# Reading an antibody interface, side chain by side chain

Our target is a DUF4248 domain-containing protein from Prevotella.

Target sequence: MNDFEIRSYTKKDLALRYFPSATPHTAVNRLMSWICRCQPLTAALAKQGYRKTSKWFSAREVRLIVEYLGGP

Starting antibody Fv, numbered sequentially along its heavy (H:) and light (L:) chains: VH: QVQLVQSGAEVKKPGASVKVSCKASGYTFIDYPMHWVRQAPGQGLEWIGYIAPEDGETYYNQKFKNRVTMTRDTSTSTAYMELSRLRSEDTAVYYCARPGDTLYSRYIALGIWGQGTTLTVSS VL: DIQMTQSPSSLSASVGDRVTITCKASQSLSLVGKNRLNWYQQKPGKAPKLLIYAASTLESGVPSRFSGSGSGTDFTLTISPVQAEDFATYYCQQLQFHGATFGAGTKLELK

A model of the two together, with the target as the first chain:
Amino acid sequence: MNDFEIRSYTKKDLALRYFPSATPHTAVNRLMSWICRCQPLTAALAKQGYRKTSKWFSAREVRLIVEYLGGP
Amino acid sequence: QVQLVQSGAEVKKPGASVKVSCKASGYTFIDYPMHWVRQAPGQGLEWIGYIAPEDGETYYNQKFKNRVTMTRDTSTSTAYMELSRLRSEDTAVYYCARPGDTLYSRYIALGIWGQGTTLTVSS
Amino acid sequence: DIQMTQSPSSLSASVGDRVTITCKASQSLSLVGKNRLNWYQQKPGKAPKLLIYAASTLESGVPSRFSGSGSGTDFTLTISPVQAEDFATYYCQQLQFHGATFGAGTKLELK
Repeated sequence: MNDFEIRSYTKKDLALRYFPSATPHTAVNRLMSWICRCQPLTAALAKQGYRKTSKWFSAREVRLIVEYLGGP
Repeated sequence: QVQLVQSGAEVKKPGASVKVSCKASGYTFIDYPMHWVRQAPGQGLEWIGYIAPEDGETYYNQKFKNRVTMTRDTSTSTAYMELSRLRSEDTAVYYCARPGDTLYSRYIALGIWGQGTTLTVSS
Repeated sequence: DIQMTQSPSSLSASVGDRVTITCKASQSLSLVGKNRLNWYQQKPGKAPKLLIYAASTLESGVPSRFSGSGSGTDFTLTISPVQAEDFATYYCQQLQFHGATFGAGTKLELK
């Protein structure tokens, strides 16, 4: 449905939106793999100051992820 | 140059299975998802599903999820779609397709298409 | 989940005409200000060809007589002026992370 909101999420919470049947660890790994393979998205996140060690995506970062990958 | 070359035409009886292949060349196979789309004679396009690049994860149209299996072999850059328990209404041309080179996301649109594989299901 | 309703199912036109084909989605395709709606052309015996993606962005090599517009649930493909090679069937398509849906198609025929 269309209940998804653009806001900040933990990596875990956002990843589970994209991969609801996966374990949290697997979901995060899958989401990060999709992001890393999309070079324009990776570049856009870097420009926002995103770091791989962060536990969170900001609302701006979530907007970019959704723009490139599509909504969960 | 990017190419998707599909296996040849198939004739099957109801209840059988078919496995269509799609060999990719000219690009890094795991960087782009592979979609499958079919078109029954005189009908429109129908999306079947896709297989995700790196881990082989699949996303199926609910209509087909109990009868379709998509796989890939990264060593041969080949995607496969298997449809089981065939019915006469599965008679169609089956296409593989991936996002185009000018797109920045693998989920925007289907820019590169195979030539199609004709499946006929008849008694 | 998302139903795509295309109209008309067919139309007739002459070379030089302006034609408009519409596509309506059962729910909004607008996501972060982007509309994930694509248009394809298909000629008999051939695979579909991508014309327009993200509602209004022309695919490389596609003539500028094709244009796309609309947002949310209502989208339009316009061909102006129609050329002889444009007689074909046109499909809209939505595409999200987990799936895609095509419209039923619009056949453009020579009058």

Every structure and binding effect we discuss is computed rather than measured.

## 1. L:Phe97 to Tyr

We begin with L:Phe97, which rests against the target's Tyr18, Phe19, Trp34 and Leu69. Substituting Tyr is expected to reduce affinity sharply. No reliable pose emerges, so we can only infer that this hydrophobic site has trouble accommodating a hydroxyl.

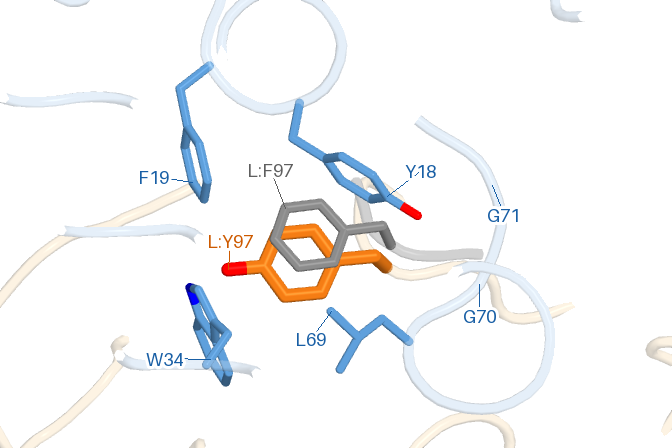
L:Phe97 (gray) to Tyr (orange), overlaid on the earlier pose near target Tyr18, Phe19 and Trp34 (blue). Each close-up shows one of several predicted models, with close polar atoms joined by dashes; some don't hold up in repeat predictions, and the text doesn't count them.

## 2. H:Ser105 to Asn

In CDR-H3, H:Ser105 has no lasting contact with the target. With Asn, predicted affinity stays level with the reference, our best design so far, which we keep. Asn only grazes target Glu67, and a new hydrogen bond from H:Tyr107 to the target's Arg37 backbone brings no evident benefit.

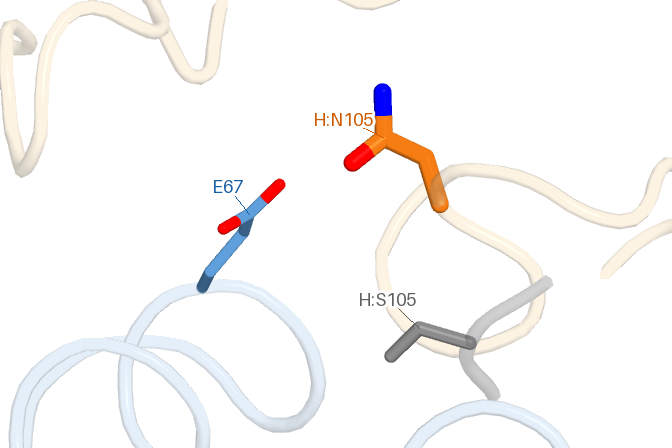
H:Ser105 to Asn near target Glu67, with the old binder overlaid on the new pose.

## 3. H:Glu57 to Ser and H:Ser105 to Arg

Now we change that same serine together with H:Glu57, which forms a salt bridge from CDR-H2 to target Arg30. In silico, the pair makes little difference. Neither new residue holds a contact, suggesting that the bridge is dispensable, unless the two effects cancel.

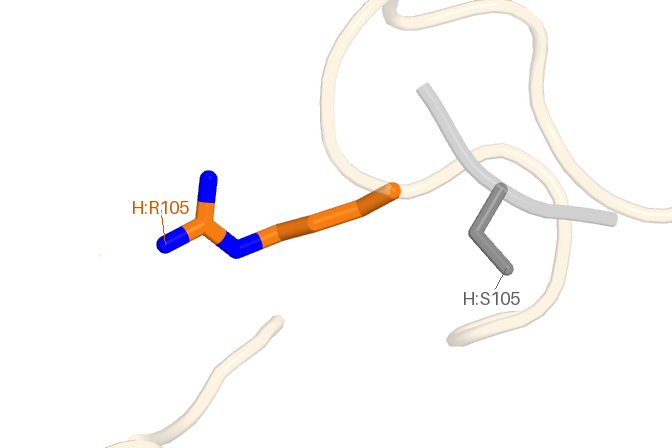
H:Ser105 to Arg, with no target residue close enough to draw.

## 4. L:Phe97 to Ile

What about Ile in CDR-L3, where L:Phe97 meets the target's aromatic cluster? It underperforms badly in silico and yields no dependable pose. Hydrophobicity alone seems insufficient, and the flat ring probably matters.

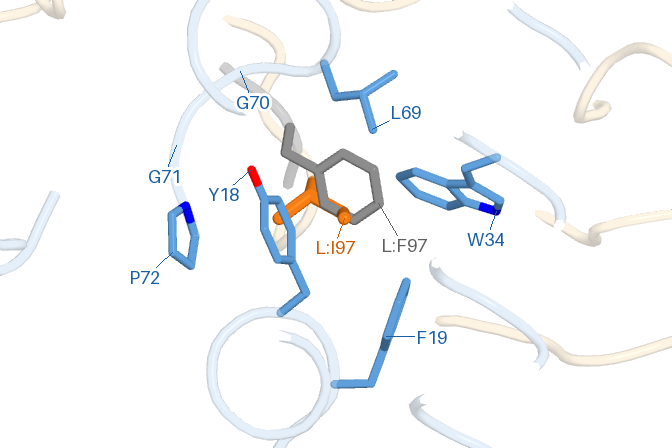
L:Phe97 to Ile among target Tyr18, Phe19, Trp34 and Leu69.

## 5. H:Ser105 to Tyr and H:Tyr107 to Phe

Here we pair the idle H:Ser105 with H:Tyr107, which lies on target Trp34 and Leu69. Together, the substitutions are expected to enhance affinity, and both enter the reference.

H:Phe107 keeps those partners, while H:Tyr105 leans on target Glu67 and Tyr68 and hydrogen-bonds to the glutamate. Between them, H:Arg106 now engages target Arg37, Cys38 and Tyr68, though CDR-L1 gives up some packing. The loop may be better seated, but we cannot credit either substitution alone.

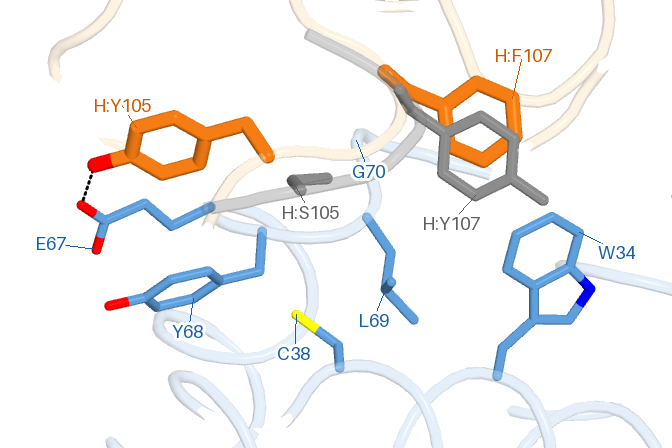
H:Ser105 to Tyr and H:Tyr107 to Phe beside target Trp34, Glu67, Tyr68 and Leu69.

## 6. H:Arg106 to Met

H:Arg106 touches target Cys38 and hydrogen-bonds to the target backbone at Arg37 and Tyr68. Met leaves predicted affinity about unchanged, so Arg stays. Met loses the Arg37 bond but keeps the main-chain bond to Tyr68 and covers target Trp34 and Cys38. Packing may count for more than charge here.

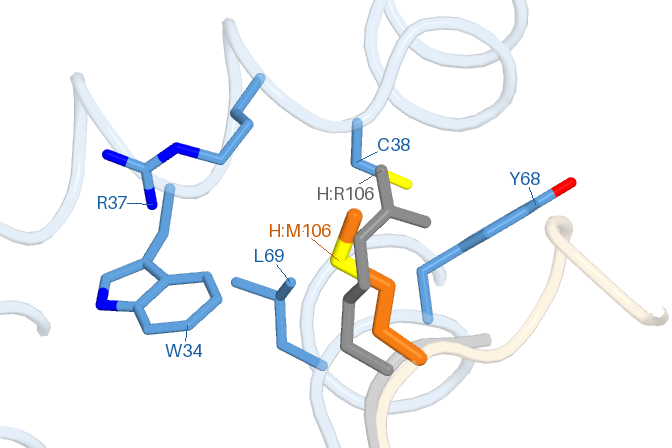
H:Arg106 to Met beside target Trp34, Arg37, Cys38 and Tyr68.

## 7. L:Phe97 to Asn

In this reference, L:Phe97 meets target Tyr18, Phe19 and Trp34, and its backbone bonds to that of target Gly71. Modelled affinity falls steeply with Asn. The complex cannot be placed with confidence, plausibly because a small polar amide cannot replace the ring's packing.

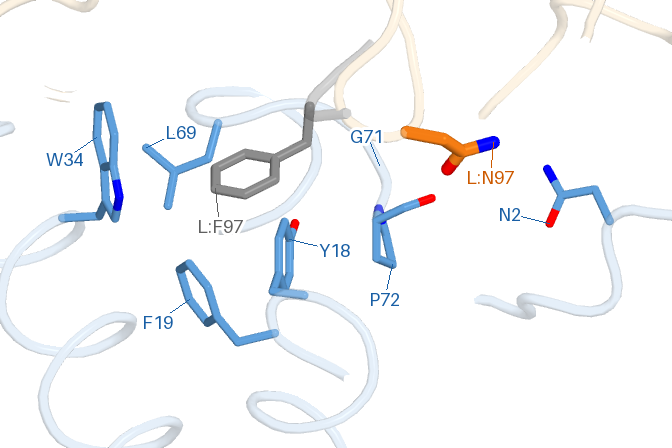
L:Phe97 to Asn, overlaid on the earlier pose near target Tyr18, Phe19, Trp34 and Gly71.

## 8. L:His98 to Asp

Next door, L:His98 sits against target Tyr18 and Pro72 and hydrogen-bonds to the Tyr18 backbone. Asp is expected to reduce affinity greatly. We have no trustworthy pose, but a short carboxylate would offer less packing and no hydrogen-bond donor.

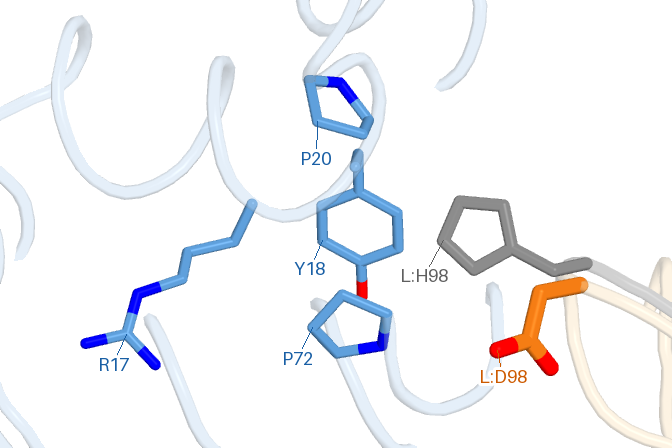
L:His98 to Asp, overlaid on the earlier pose near target Tyr18 and Pro72.

## 9. H:Arg106 to Phe and L:His98 to Arg

We now replace both the arginine on target Cys38 and the histidine on target Tyr18. The computed result is roughly a tie, and the reference stands. H:Phe106 covers target Trp34, Arg37 and Cys38, while L:Arg98 touches target Pro72 and bonds to its backbone. These contacts may offset those lost at target Tyr18, Ser33 and Arg37.

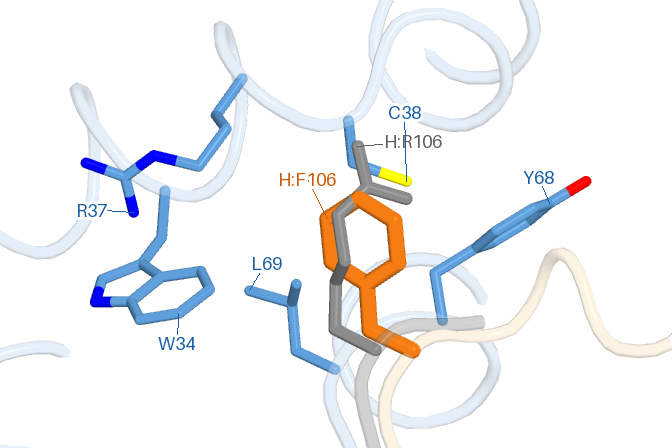
H:Arg106 to Phe beside target Trp34, Arg37 and Cys38.

## 10. L:Phe97 to Tyr

We revisit the ring against target Tyr18, Phe19 and Trp34, now with the altered CDR-H3. Tyr again underperforms heavily in silico, with no convincing pose. Seeing this in both backgrounds points to a local problem with the hydroxyl.

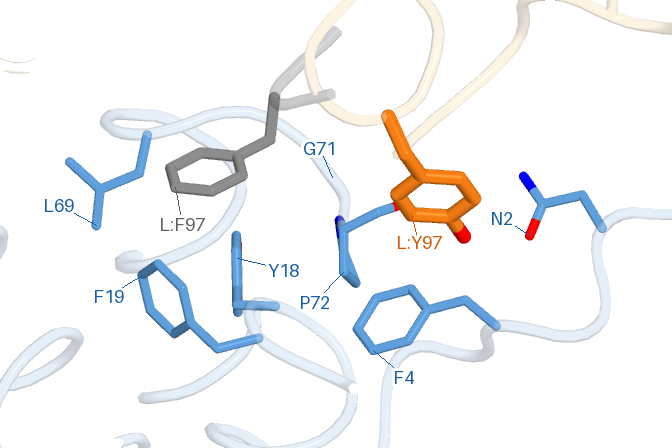
L:Phe97 to Tyr, overlaid on the earlier pose near target Phe4, Tyr18, Phe19 and Leu69.

## 11. H:Glu54 to Tyr

In CDR-H2, H:Glu54 hydrogen-bonds to target Ser33 and forms a salt bridge with target Arg37. Tyr outperforms it in silico, and we carry it forward. Both polar links give way to packing on the same residues, and H:Arg106 reaches target Leu69. A broad ring may gain more along the arginine than a charge pair does.

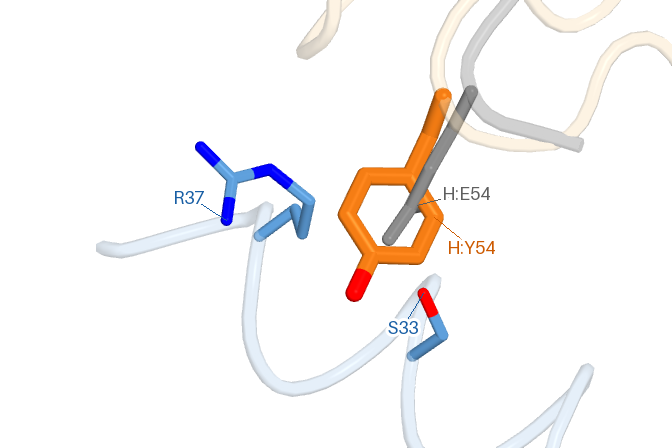
H:Glu54 to Tyr beside target Ser33 and Arg37.

## 12. H:Thr28 to Gln and H:Phe107 to Trp

H:Thr28, in CDR-H1, just brushes target Arg37, while H:Phe107 covers target Trp34 and Leu69. This pair is expected to reduce affinity, and we leave it behind. Gln finds no stable partner. Trp adds target Cys38 and Tyr68, but H:Tyr104 loses target Pro40 and H:Tyr105 loses target Glu67. The larger ring may displace its neighbours, although its effect is not isolated.

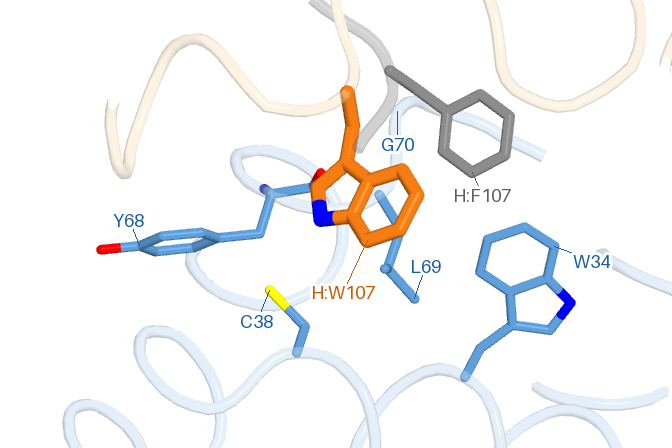
H:Phe107 to Trp among target Trp34, Cys38, Tyr68 and Leu69.

## 13. H:Tyr50 to Thr

H:Tyr50, in CDR-H2, makes only glancing contact with target Trp34. With Thr, predicted affinity drops a long way. Thr holds no target contact, and H:Arg106 loses Trp34, although L:Phe97 gains target Leu69. Perhaps a long side chain here supports the surrounding loops.

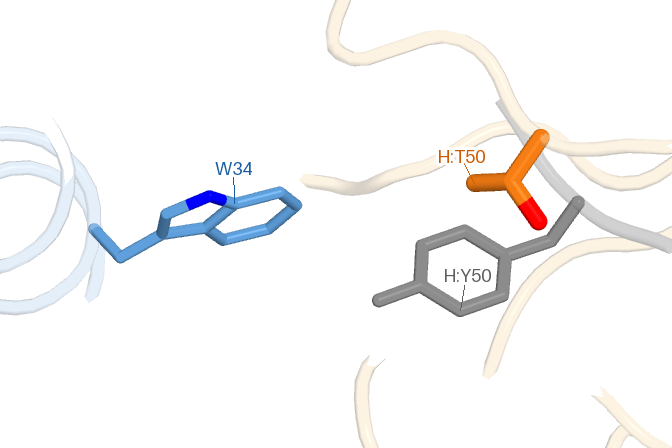
H:Tyr50 to Thr near target Trp34.

## 14. H:Tyr50 to Arg

Take the same tyrosine at the edge of target Trp34 and substitute Arg. This is expected to enhance affinity, and it becomes the reference. Arg has no persistent target contact either, while H:Glu57 gains target Phe19 and loses its salt bridge to target Arg30. The contacts do not explain the gain, though indirect support remains plausible.

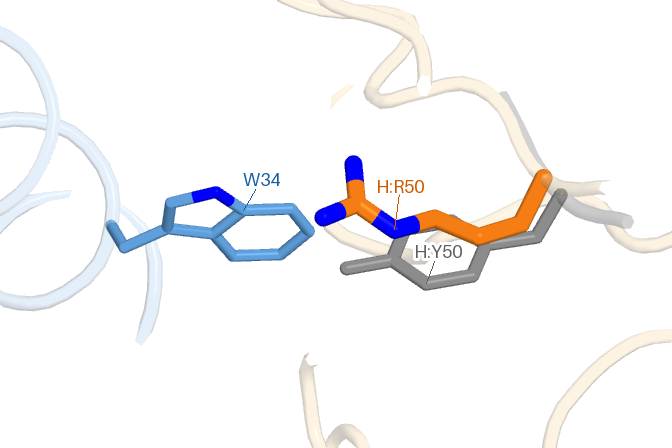
H:Tyr50 to Arg near target Trp34.

## 15. H:Glu57 to Tyr

H:Glu57 now lies against target Phe19 and Arg30. In silico, Tyr underperforms by a wide margin. It keeps both partners, but the hydrogen bond to the target's Tyr18 backbone passes from L:His98 to H:Tyr59. Since Ser was tolerated within the pair in step 3, bulk may be the trouble.

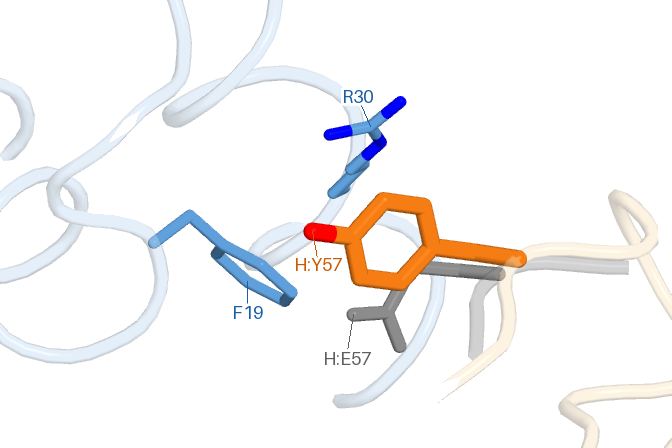
H:Glu57 to Tyr beside target Phe19 and Arg30.

## 16. H:Arg106 to Ile

H:Arg106 now spans target Trp34, Cys38 and Leu69, with its bonds to the target backbone intact. Ile is expected to reduce affinity substantially. It loses Cys38 and the bond to target Arg37. Met lost that bond without evident cost, so shorter reach or branching near the backbone is the likelier cause.

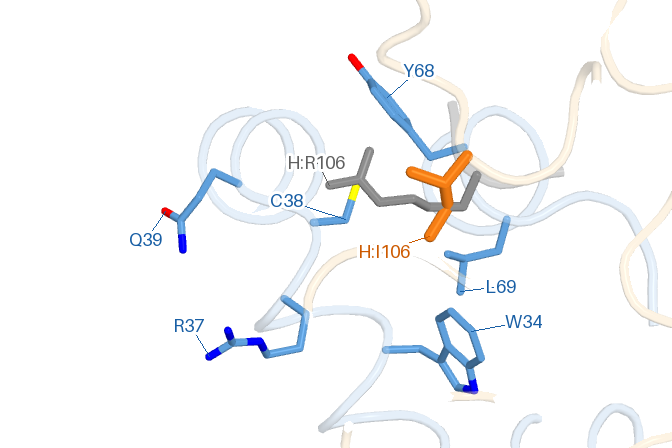
H:Arg106 to Ile near target Trp34, Arg37, Cys38 and Leu69.

## 17. H:Asp55 to Phe

H:Asp55, in CDR-H2, only skims target Arg30. Phe underperforms severely in silico, leaving no credible pose. So faint a contact cannot explain this; Asp may help shape the loop, or the ring may not fit.

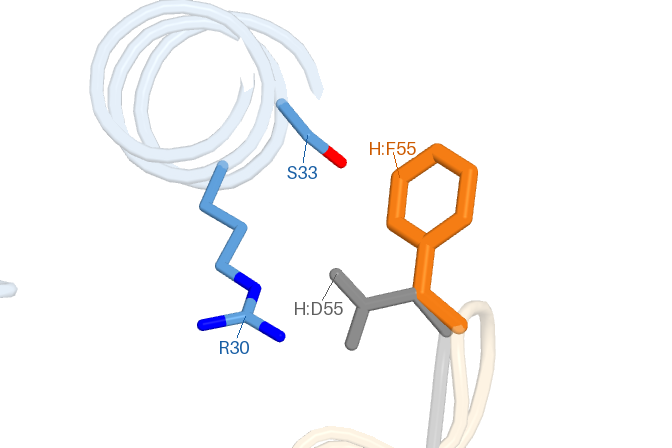
H:Asp55 to Phe, overlaid on the earlier pose near target Arg30 and Ser33.

## What this target wants

Our best design carries H:Tyr50 to Arg, H:Glu54 to Tyr, H:Ser105 to Tyr and H:Tyr107 to Phe. It far outperforms the start in silico, and its interface is modelled with moderate confidence.

Its sequence: VH: QVQLVQSGAEVKKPGASVKVSCKASGYTFIDYPMHWVRQAPGQGLEWIGRIAPYDGETYYNQKFKNRVTMTRDTSTSTAYMELSRLRSEDTAVYYCARPGDTLYYRFIALGIWGQGTTLTVSS VL: DIQMTQSPSSLSASVGDRVTITCKASQSLSLVGKNRLNWYQQKPGKAPKLLIYAASTLESGVPSRFSGSGSGTDFTLTISPVQAEDFATYYCQQLQFHGATFGAGTKLELK

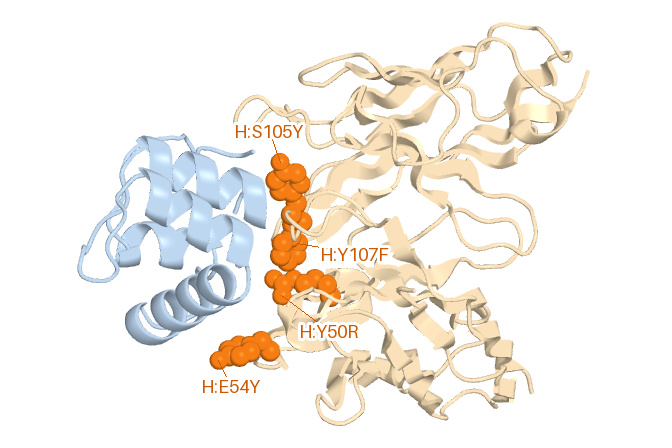
The final complex, with the target pale blue, the binder pale orange and side chains that differ from the start as orange spheres.

So what do we take away? On the light chain, the predictions favor L:Phe97 against target Tyr18, Phe19 and Trp34, and reject Tyr, Ile and Asn there. Beside it they favor a hydrogen-bond donor such as L:His98 over Asp, with Arg tolerated in a paired substitution.

In CDR-H3, they favor H:Tyr105 on target Glu67 and Tyr68 together with H:Phe107 on target Trp34 and Leu69, while Trp in place of that Phe is suspect. Between them belongs a side chain that reaches target Cys38, as H:Arg106 and Met do and Ile does not.

In CDR-H2, they favor H:Tyr54 along target Arg37 and the long H:Arg50 over a short Thr, and they warn against bulky rings replacing H:Asp55 or H:Glu57. Even a position that hardly meets this target can matter greatly to predicted affinity.